Biochemist: The target is a DnaA-like protein from Pedobacter, possibly a single domain of it: MKPVHIMEMVAEVCGVTTADMQGASRLPDILFAKYITVMILTEDQTADSEIIALFPKHNRIGILYHCRDAFNDLILYNRLFKNWYLESIKRLGDD

The starting binder is a nanobody, numbered sequentially along its chain: QVQLVESGGGLVQAGGSLRLSCTASGRHFRIFAFAWFRQAPGKERDRVSAISSNGGDTWYHDSVKGRFTISRDNAKNTVYLQMNSLKPEDTAVYYCAAIPLFSETREEDYLYWGQGTQVTVSS

The predicted pose of the binder on its target:
């Protein structure tokens, strides 16, 4: 699955839009979708440059480090975040 | 859809070795952590070993630590369980299972399961 299609699927799971994910919003649901997308692409061994290209407004490598750090914290403590991640992975496995 | 197929089971004498393989179909093998479970007759199914998506973290049940080694080959979409110094107590059906999070241990959190392969260790 192409990286943009993974982002679209995660947006659907989280109830947000890809436009919001690529923008500057700091709303929790939008941040969650972004963190999940970056981590899934990281685990699927998508090149860092391809992942960064999904977020052209903000940062280069720094977006990856931030999203990965946020994921590692949220996955331990936030039940909604974990459930959205698990649903996203299930959809990829069922694809 | 992800499908898991185990192989490498069989009959072996105590002290012997077997290597189990779990080959995954589907596009996204790399995103999953994997575990091996086993179930002896009349017993609960127990987690034996697990490996993270990037292979950097592994876990072993105390009963197999030092004797079993889990590994994965992402190029072949395959997870392995090298079982050495086998004991009659290791006799069970062995299952490969996939989960998104290495840190999750509960059986109900595993999304995909193989059909199992029988390992029988004779005394």
């Amino acid at each position: 699955m192409k990286p943009v299609h993974i982002m679209e699927m995660v947006a659907e799971v989280c109830g947000v839009t890809t436009a919001d994910m690529q923008g500057a919003s700091r709303l929790p649901d939008i941040l969650f979708a972004k963190y999940i997308t970056v981590m899934i692409l990281t685990e699927d061994q998508t090149a860092d440059s391809e992942i960064i290209a999904l977020f052209p407004k903000h940062n280069r490598i720094g977006i990856l480090y931030h999203c990965r750090d946020a994921f590692n914290d949220l996955i331990l403590y936030n039940r909604l975040f974990k459930n959205w991640y698990l649903e996203s992975i299930k959809r990829l496995g069922d694809d | 859809q992800v499908q898991l197929v185990e192989s490498g089971g069989g009959l072996v004498q105590a002290g012997g070795s077997l290597r189990l393989s779990c080959t995954a179909s589907g596009r996204h093998f790399r995103i999953f952590a994997f575990a091996w479970f086993r179930q002896a007759p009349g017993k609960e199914r127990d987690r034996v070993s697990a490996i993270s998506s990037n292979g950097g973290d592994t876990w072993y049940h105390d009963s197999v630590k030092g004797r079993f080694t889990i590994s994965r080959d992402n190029a072949k979409n395959t997870v392995y369980l090298q079982m050495n110094s086998l004991k009659p107590e290791d006799t069970a059906v062995y299952y490969c299972a996939a989960i998104p999070l290495f840190s999750e241990t509960r059986e109900e959190d595993y999304l995909y399961w193989g059909q199992g392969t029988q390992v029988t260790v004779s005394s």

Structural biologist: Every structure and binding verdict here is computed rather than measured.

Biochemist: The first mutant is p.Tyr112Ile, in the binder's CDR3. Tyr112 rests on target Gly93 and hydrogen-bonds to Asp94 and the backbones of Lys90 and Asp94. How does predicted binding shift, if at all?

Structural biologist: Sharply downward, with no reliable docking, so the starting design stays the running best. Isoleucine lacks both ring and hydroxyl, which probably anchor this helix end.

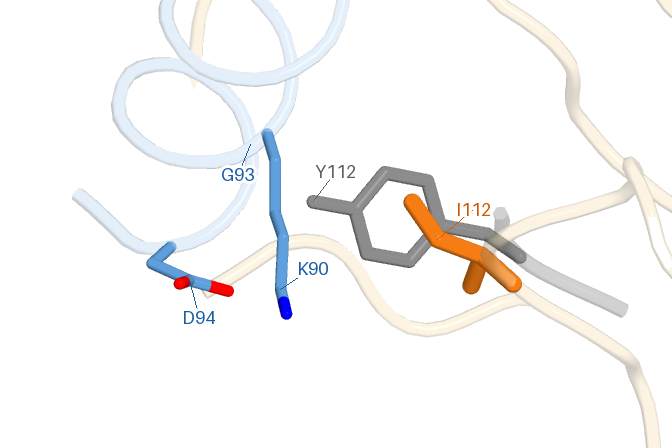
The p.Tyr112Ile site beside target Lys90, Gly93 and Asp94, with the old side chain gray, the new one orange and target residues blue. Here and below, any dashes link polar atoms that lie close in one sampled model; only those that persist from model to model count as bonds in the text.

Biochemist: Next come p.His28Trp in CDR1 and p.Ser53Val in CDR2. His28 touches target Met1 and Leu92 and hydrogen-bonds to Asp44; Ser53 grazes Glu43. A weaker or stronger partner?

Structural biologist: Stronger, the prediction says, and it becomes the running best. Trp28 lies against target Ile6, Asp44 and Leu92 and hydrogen-bonds to Leu92's backbone, while Val53 leans on Glu43. Binder Arg27 gains contacts with Met1, including a backbone hydrogen bond, and a salt bridge to Asp44, which binder Ile31 leaves. More buried surface may help, but neither mutation is isolated.

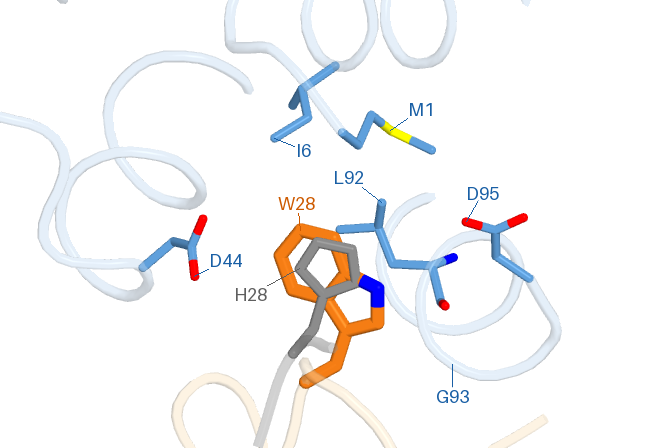
The p.His28Trp site with target Met1, Ile6, Asp44 and Leu92.

Biochemist: Now p.Arg27Lys, p.Ile31Phe, p.Leu111Ile and p.Tyr112Ser. Arg27 and Tyr112 make the bonds just described, Ile31 touches target Glu43, Ile89 and Leu92, and Leu111 touches Lys90. Briefly, the effect on predicted binding?

Structural biologist: They impair it severely, leaving no trustworthy complex. Losing the tyrosine could be enough, so the others can't be judged.

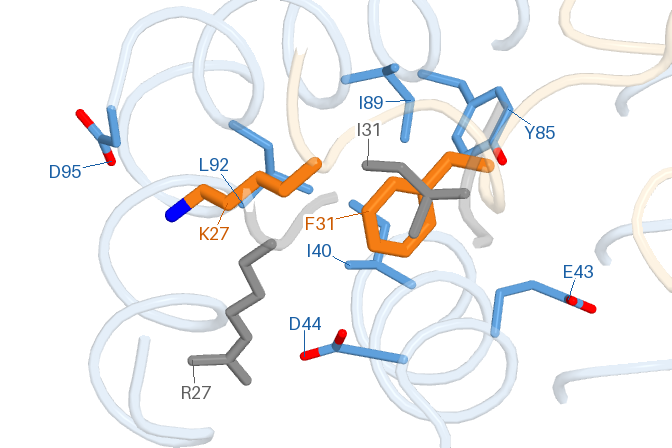
The p.Ile31Phe and p.Arg27Lys sites near target Glu43, Asp44, Ile89 and Leu92.

Biochemist: In CDR3, take p.Ile99Ala, p.Pro100Gly, p.Glu104Phe and p.Glu107Pro. Pro100 touches target Leu86 and Ile89, Glu104 forms a salt bridge with Lys82, and the others have no stable contact. Is the binder predicted to be stickier?

Structural biologist: Yes, and all four enter the running best. Phe104 trades the salt bridge for packing on target Leu86, Gly100 only skims the helix, and Ala99 and Pro107 make no lasting contact. In CDR1, Trp28 reaches target Met1, Ile31 regains Asp44, and Arg27 stops packing against Met1. The loop may settle better on the hydrophobic helix face, though the credit can't be divided.

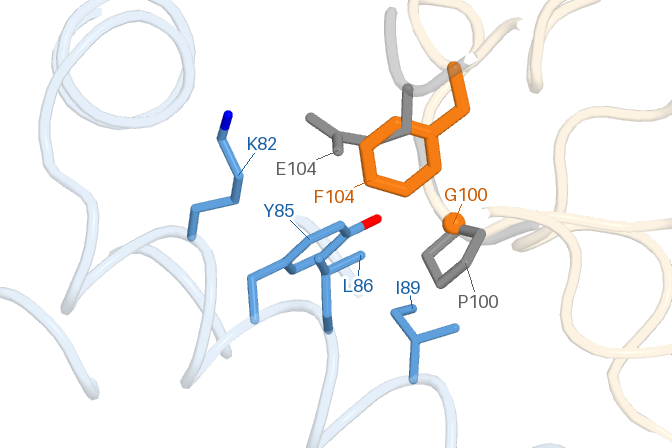
The p.Pro100Gly and p.Glu104Phe sites with target Lys82, Tyr85, Leu86 and Ile89.

Biochemist: The binder's Leu101 nestles among target Ile75, Lys82, Tyr85 and Leu86. Should p.Leu101Met go into affinity maturation?

Structural biologist: No; it is predicted to undermine binding. Methionine loses Tyr85 while keeping the rest, suggesting that leucine's forked tip fills this patch better.

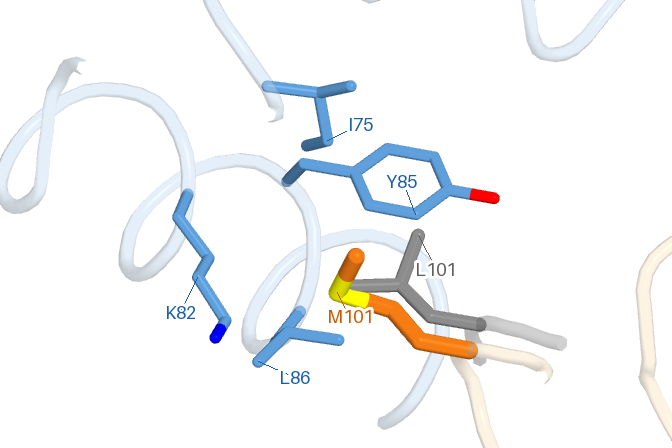
The p.Leu101Met site with target Ile75, Lys82, Tyr85 and Leu86.

Biochemist: With p.Val53Ile, at the contact with target Glu43, and p.Tyr112His, at the hydrogen bonds to Lys90 and Asp94, would you call the binder stronger or weaker?

Structural biologist: Much weaker, as modelled. Ile53 still touches target Glu43 and His112 still covers Gly93, but the hydrogen bonds vanish. A ring alone seems insufficient without tyrosine's reach and hydroxyl.

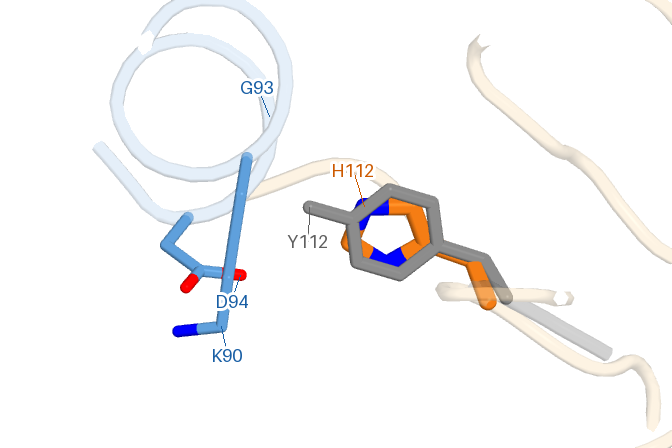
The p.Tyr112His site with target Lys90, Gly93 and Asp94.

Biochemist: Consider p.Arg30Thr, p.Leu101Ile, p.Leu111Phe and p.Tyr112Gly. Arg30 touches target Gln45 and holds Asp44 by a salt bridge and a backbone hydrogen bond. The leucines meet the Tyr85 patch and Lys90, and Tyr112 meets Asp94. Which way does predicted binding move?

Structural biologist: Far downward, with no convincing placement. Glycine removes the apparent tyrosine anchor entirely, which may mask what the other mutations do.

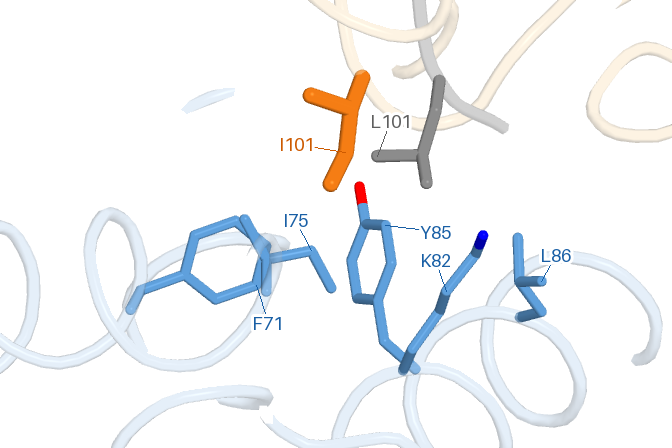
The p.Leu101Ile site with target Ile75, Lys82, Tyr85 and Leu86.

Biochemist: Then p.Trp28Tyr, p.Arg30Ala, p.Val53Phe and p.Gly100Ile. Trp28 spans target Met1, Ile6, Asp44 and Leu92, Arg30 pairs with Asp44, Val53 touches Glu43, and Gly100 skims the Leu86 helix. Weaker or stronger?

Structural biologist: Far weaker, it appears; the prediction finds no dependable arrangement. Added bulk at binder positions 53 and 100 might crowd the target, but no single cause can be identified.

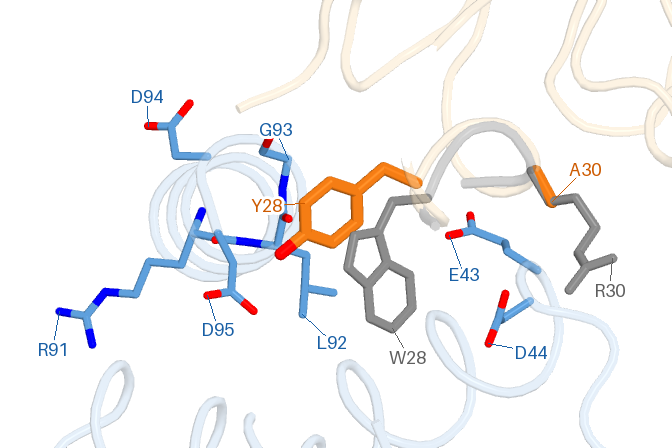
The p.Trp28Tyr and p.Arg30Ala sites, laid onto the earlier design's pose, near target Glu43, Asp44 and Leu92.

Biochemist: What about p.Arg30Ser alone, where arginine holds target Asp44 and touches Gln45?

Structural biologist: It improves predicted binding and joins the running best. Ser30 gives up those contacts and hydrogen-bonds to the backbone of target Glu43. Perhaps a short polar group fits easily here, and with binder Arg27 already paired to Asp44, the lost salt bridge is dispensable.

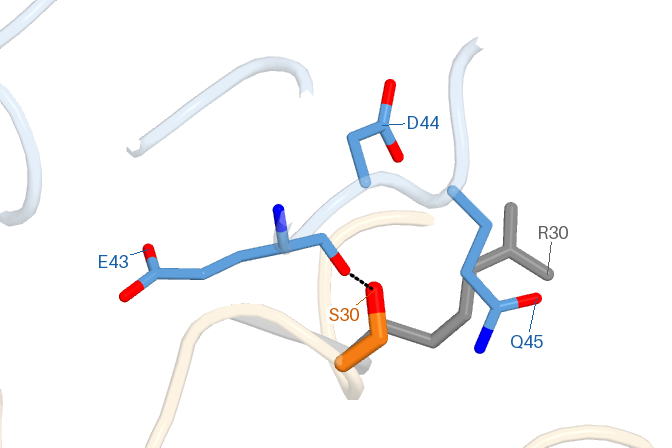
The p.Arg30Ser site with target Glu43, Asp44 and Gln45.

Biochemist: Suppose p.Trp28His, p.Val53Ser, p.Phe104Glu and p.Pro107Glu restore starting residues. Trp28 covers the target's Leu92 patch, Val53 touches Glu43, Phe104 touches Leu86, and Pro107 has no steady partner. Any stickier?

Structural biologist: No, about equally sticky by prediction, so the running best stands. His28 hydrogen-bonds to target Asp44, Glu104 regains Lys82, and Ser53 just brushes Glu43. Binder Ser30 picks up Gln45, while Arg27 loses its bonds to Met1 and Asp44. These exchanges may cancel; apparently none of the four replaced residues is indispensable.

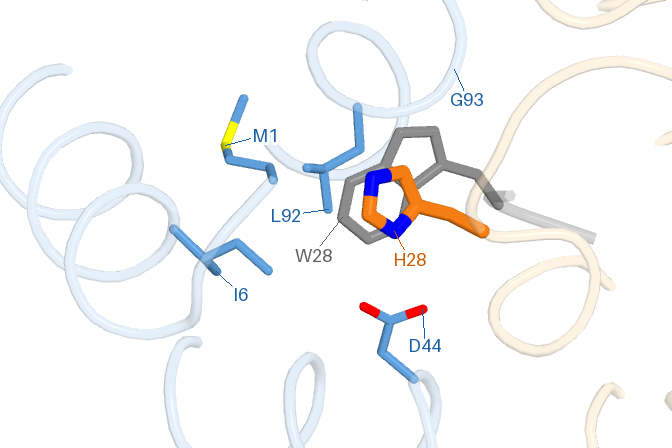
The p.Trp28His site with target Met1, Ile6, Asp44 and Leu92.

Biochemist: Ile31 sits against target Glu43, Asp44, Ile89 and Leu92, and Leu101 fills the Tyr85 patch. Should p.Ile31Thr with p.Leu101Val go forward?

Structural biologist: No; predicted binding falls steeply and no credible complex emerges. Both side chains shrink and one turns polar, probably leaving hydrophobic target surface poorly covered.

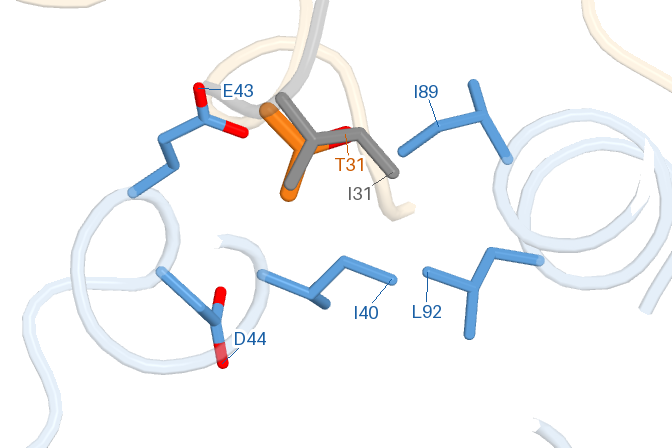
The p.Ile31Thr site with target Glu43, Asp44, Ile89 and Leu92.

Biochemist: And with p.Ile31Met, at that same spot, plus p.Tyr112Lys, where tyrosine bonds to target Lys90 and Asp94, is it stronger or weaker?

Structural biologist: Much weaker in the model, with no settled binding mode. Lysine could in principle pair with Asp94, but charge seems no substitute for tyrosine's shape. Methionine's share is unknown.

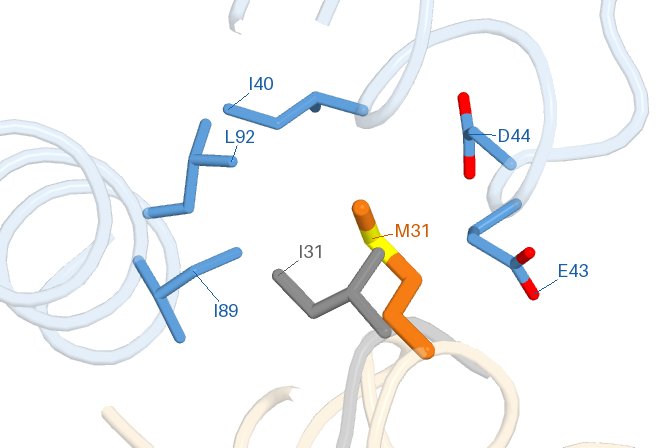
The p.Ile31Met site with target Glu43, Asp44, Ile89 and Leu92.

Biochemist: Ser30 bonds to the backbone of target Glu43, and Phe104 lies on Leu86. How does binding shift with p.Ser30Arg and p.Phe104Gln?

Structural biologist: It hardly shifts in the prediction, and neither is kept. Arg30 touches and hydrogen-bonds to target Gln45, Gln104 still lies on Leu86, and binder Ile31 loses Asp44. Position 104 seems tolerant. The contacts don't explain why serine's earlier advantage fails to show.

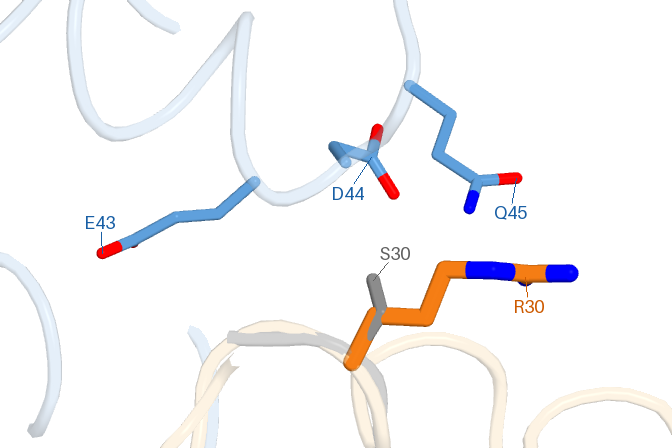
The p.Ser30Arg site with target Glu43, Asp44 and Gln45.

Biochemist: Gly100 only skims target Tyr85, Leu86 and Ile89. Is p.Gly100Ser a weaker or stronger partner?

Structural biologist: Weaker, by prediction, although serine now packs against Leu86 and Ile89. More contact isn't necessarily better: this loop may prefer a backbone shape that glycine adopts easily, or a hydroxyl may sit poorly against hydrophobic neighbours.

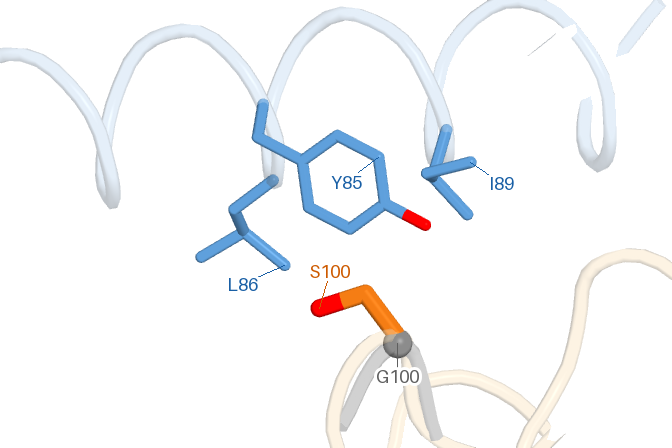
The p.Gly100Ser site with target Tyr85, Leu86 and Ile89.

Biochemist: Briefly, p.Arg27Gln with p.Gly100Phe? Arg27 bonds to target Met1 and Asp44, and Gly100 lies close to that same helix.

Structural biologist: Predicted binding is badly impaired, and the placement becomes uncertain. Glutamine cannot form the salt bridge, and phenylalanine may be too large for the space; either could contribute.

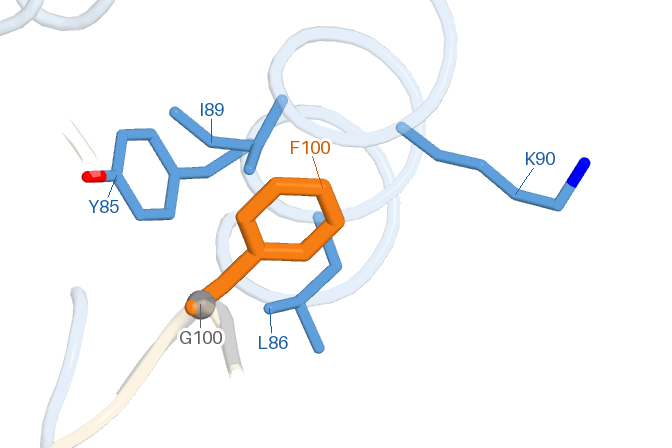
The p.Gly100Phe site, laid onto the earlier design's pose, with target Tyr85, Leu86, Ile89 and Lys90.

Biochemist: Take p.Phe32Tyr, p.Val53Ile, p.Leu101Ser and p.Leu111Arg. Phe32 touches target Ile89 and Gly93, Val53 touches Glu43, Leu101 the Tyr85 patch, and Leu111 Lys90. Stickier?

Structural biologist: No, far less sticky in the prediction, with no reliable docking. Serine would leave the hydrophobic patch bare, and arginine would put a positive charge beside target Lys90, though neither effect is isolated.

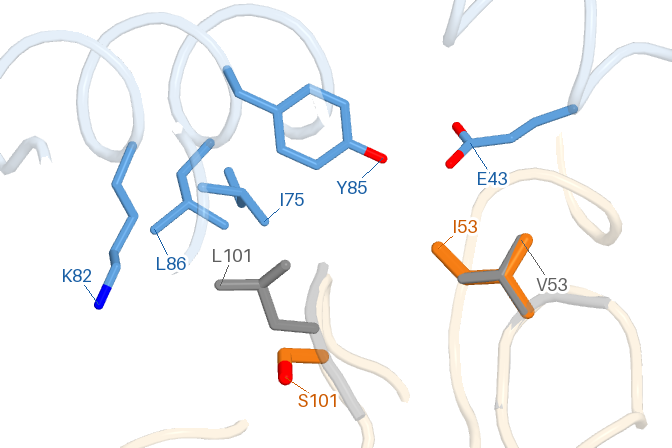
The p.Leu101Ser and p.Val53Ile sites, laid onto the earlier design's pose, with target Glu43, Ile75, Lys82, Tyr85 and Leu86.

Biochemist: Trp28 covers target Met1, Ile6, Asp44 and Leu92, and Ser30 bonds to Glu43's backbone. Should p.Trp28Lys with p.Ser30Tyr go into maturation?

Structural biologist: No; they are predicted to undermine binding greatly, leaving no believable complex. Lysine brings charge to a largely hydrophobic patch, and rigid tyrosine may not fit where serine and flexible arginine do.

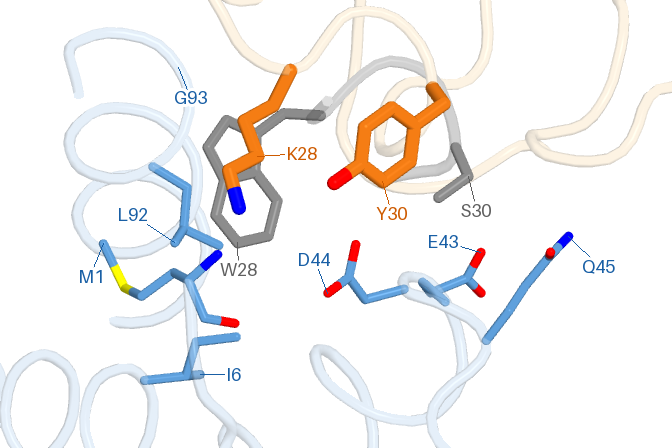
The p.Trp28Lys and p.Ser30Tyr sites with target Met1, Ile6, Glu43, Asp44, Gln45 and Leu92.

Biochemist: Which design comes out best overall?

Structural biologist: The one carrying p.His28Trp, p.Arg30Ser, p.Ser53Val, p.Ile99Ala, p.Pro100Gly, p.Glu104Phe and p.Glu107Pro. Its interface is confidently modelled, and it is predicted to bind far better than the start: QVQLVESGGGLVQAGGSLRLSCTASGRWFSIFAFAWFRQAPGKERDRVSAISVNGGDTWYHDSVKGRFTISRDNAKNTVYLQMNSLKPEDTAVYYCAAAGLFSFTRPEDYLYWGQGTQVTVSS

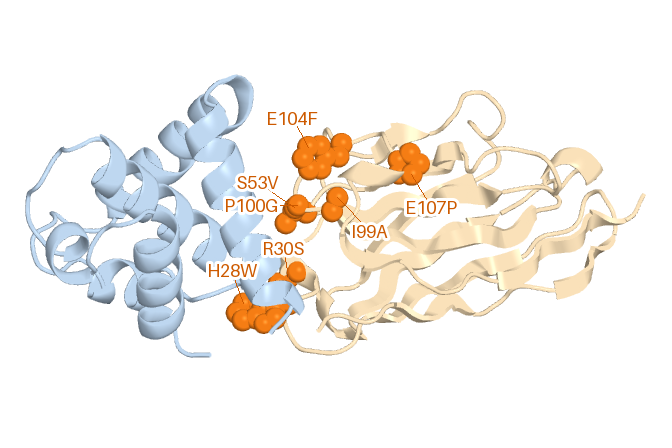
The whole final complex, with the target pale blue, the binder pale orange and side chains that differ from the start as orange spheres.

Biochemist: So what does this target want from a binder?

Structural biologist: The predictions favor hydrophobic cover along the target's last helix, with hydrogen bonds at its end. Binder Tyr112 is the clearest requirement, bonding to target Lys90 and Asp94; every mutant replacing it fares far worse. Leu101 suits the Ile75, Tyr85 and Leu86 patch, where even methionine costs something. Binder Ile31, Phe32 and Leu111 cover target Ile89, Leu92, Gly93 and Lys90, though none is changed alone, and framework Gln1 and Val2 add backbone hydrogen bonds to target Asp95 and Gly93.

They also favor glycine at binder position 100, tryptophan or histidine at 28, and, more tentatively, serine at 30, with Arg27 beside target Asp44. Positions 53, 104 and 107 allow some variety. They disfavor losing the tyrosine and, judging mostly from combined mutations, adding bulk at 100, shrinking the side chains at 31 and 101, or placing positive charge at 28 or 111.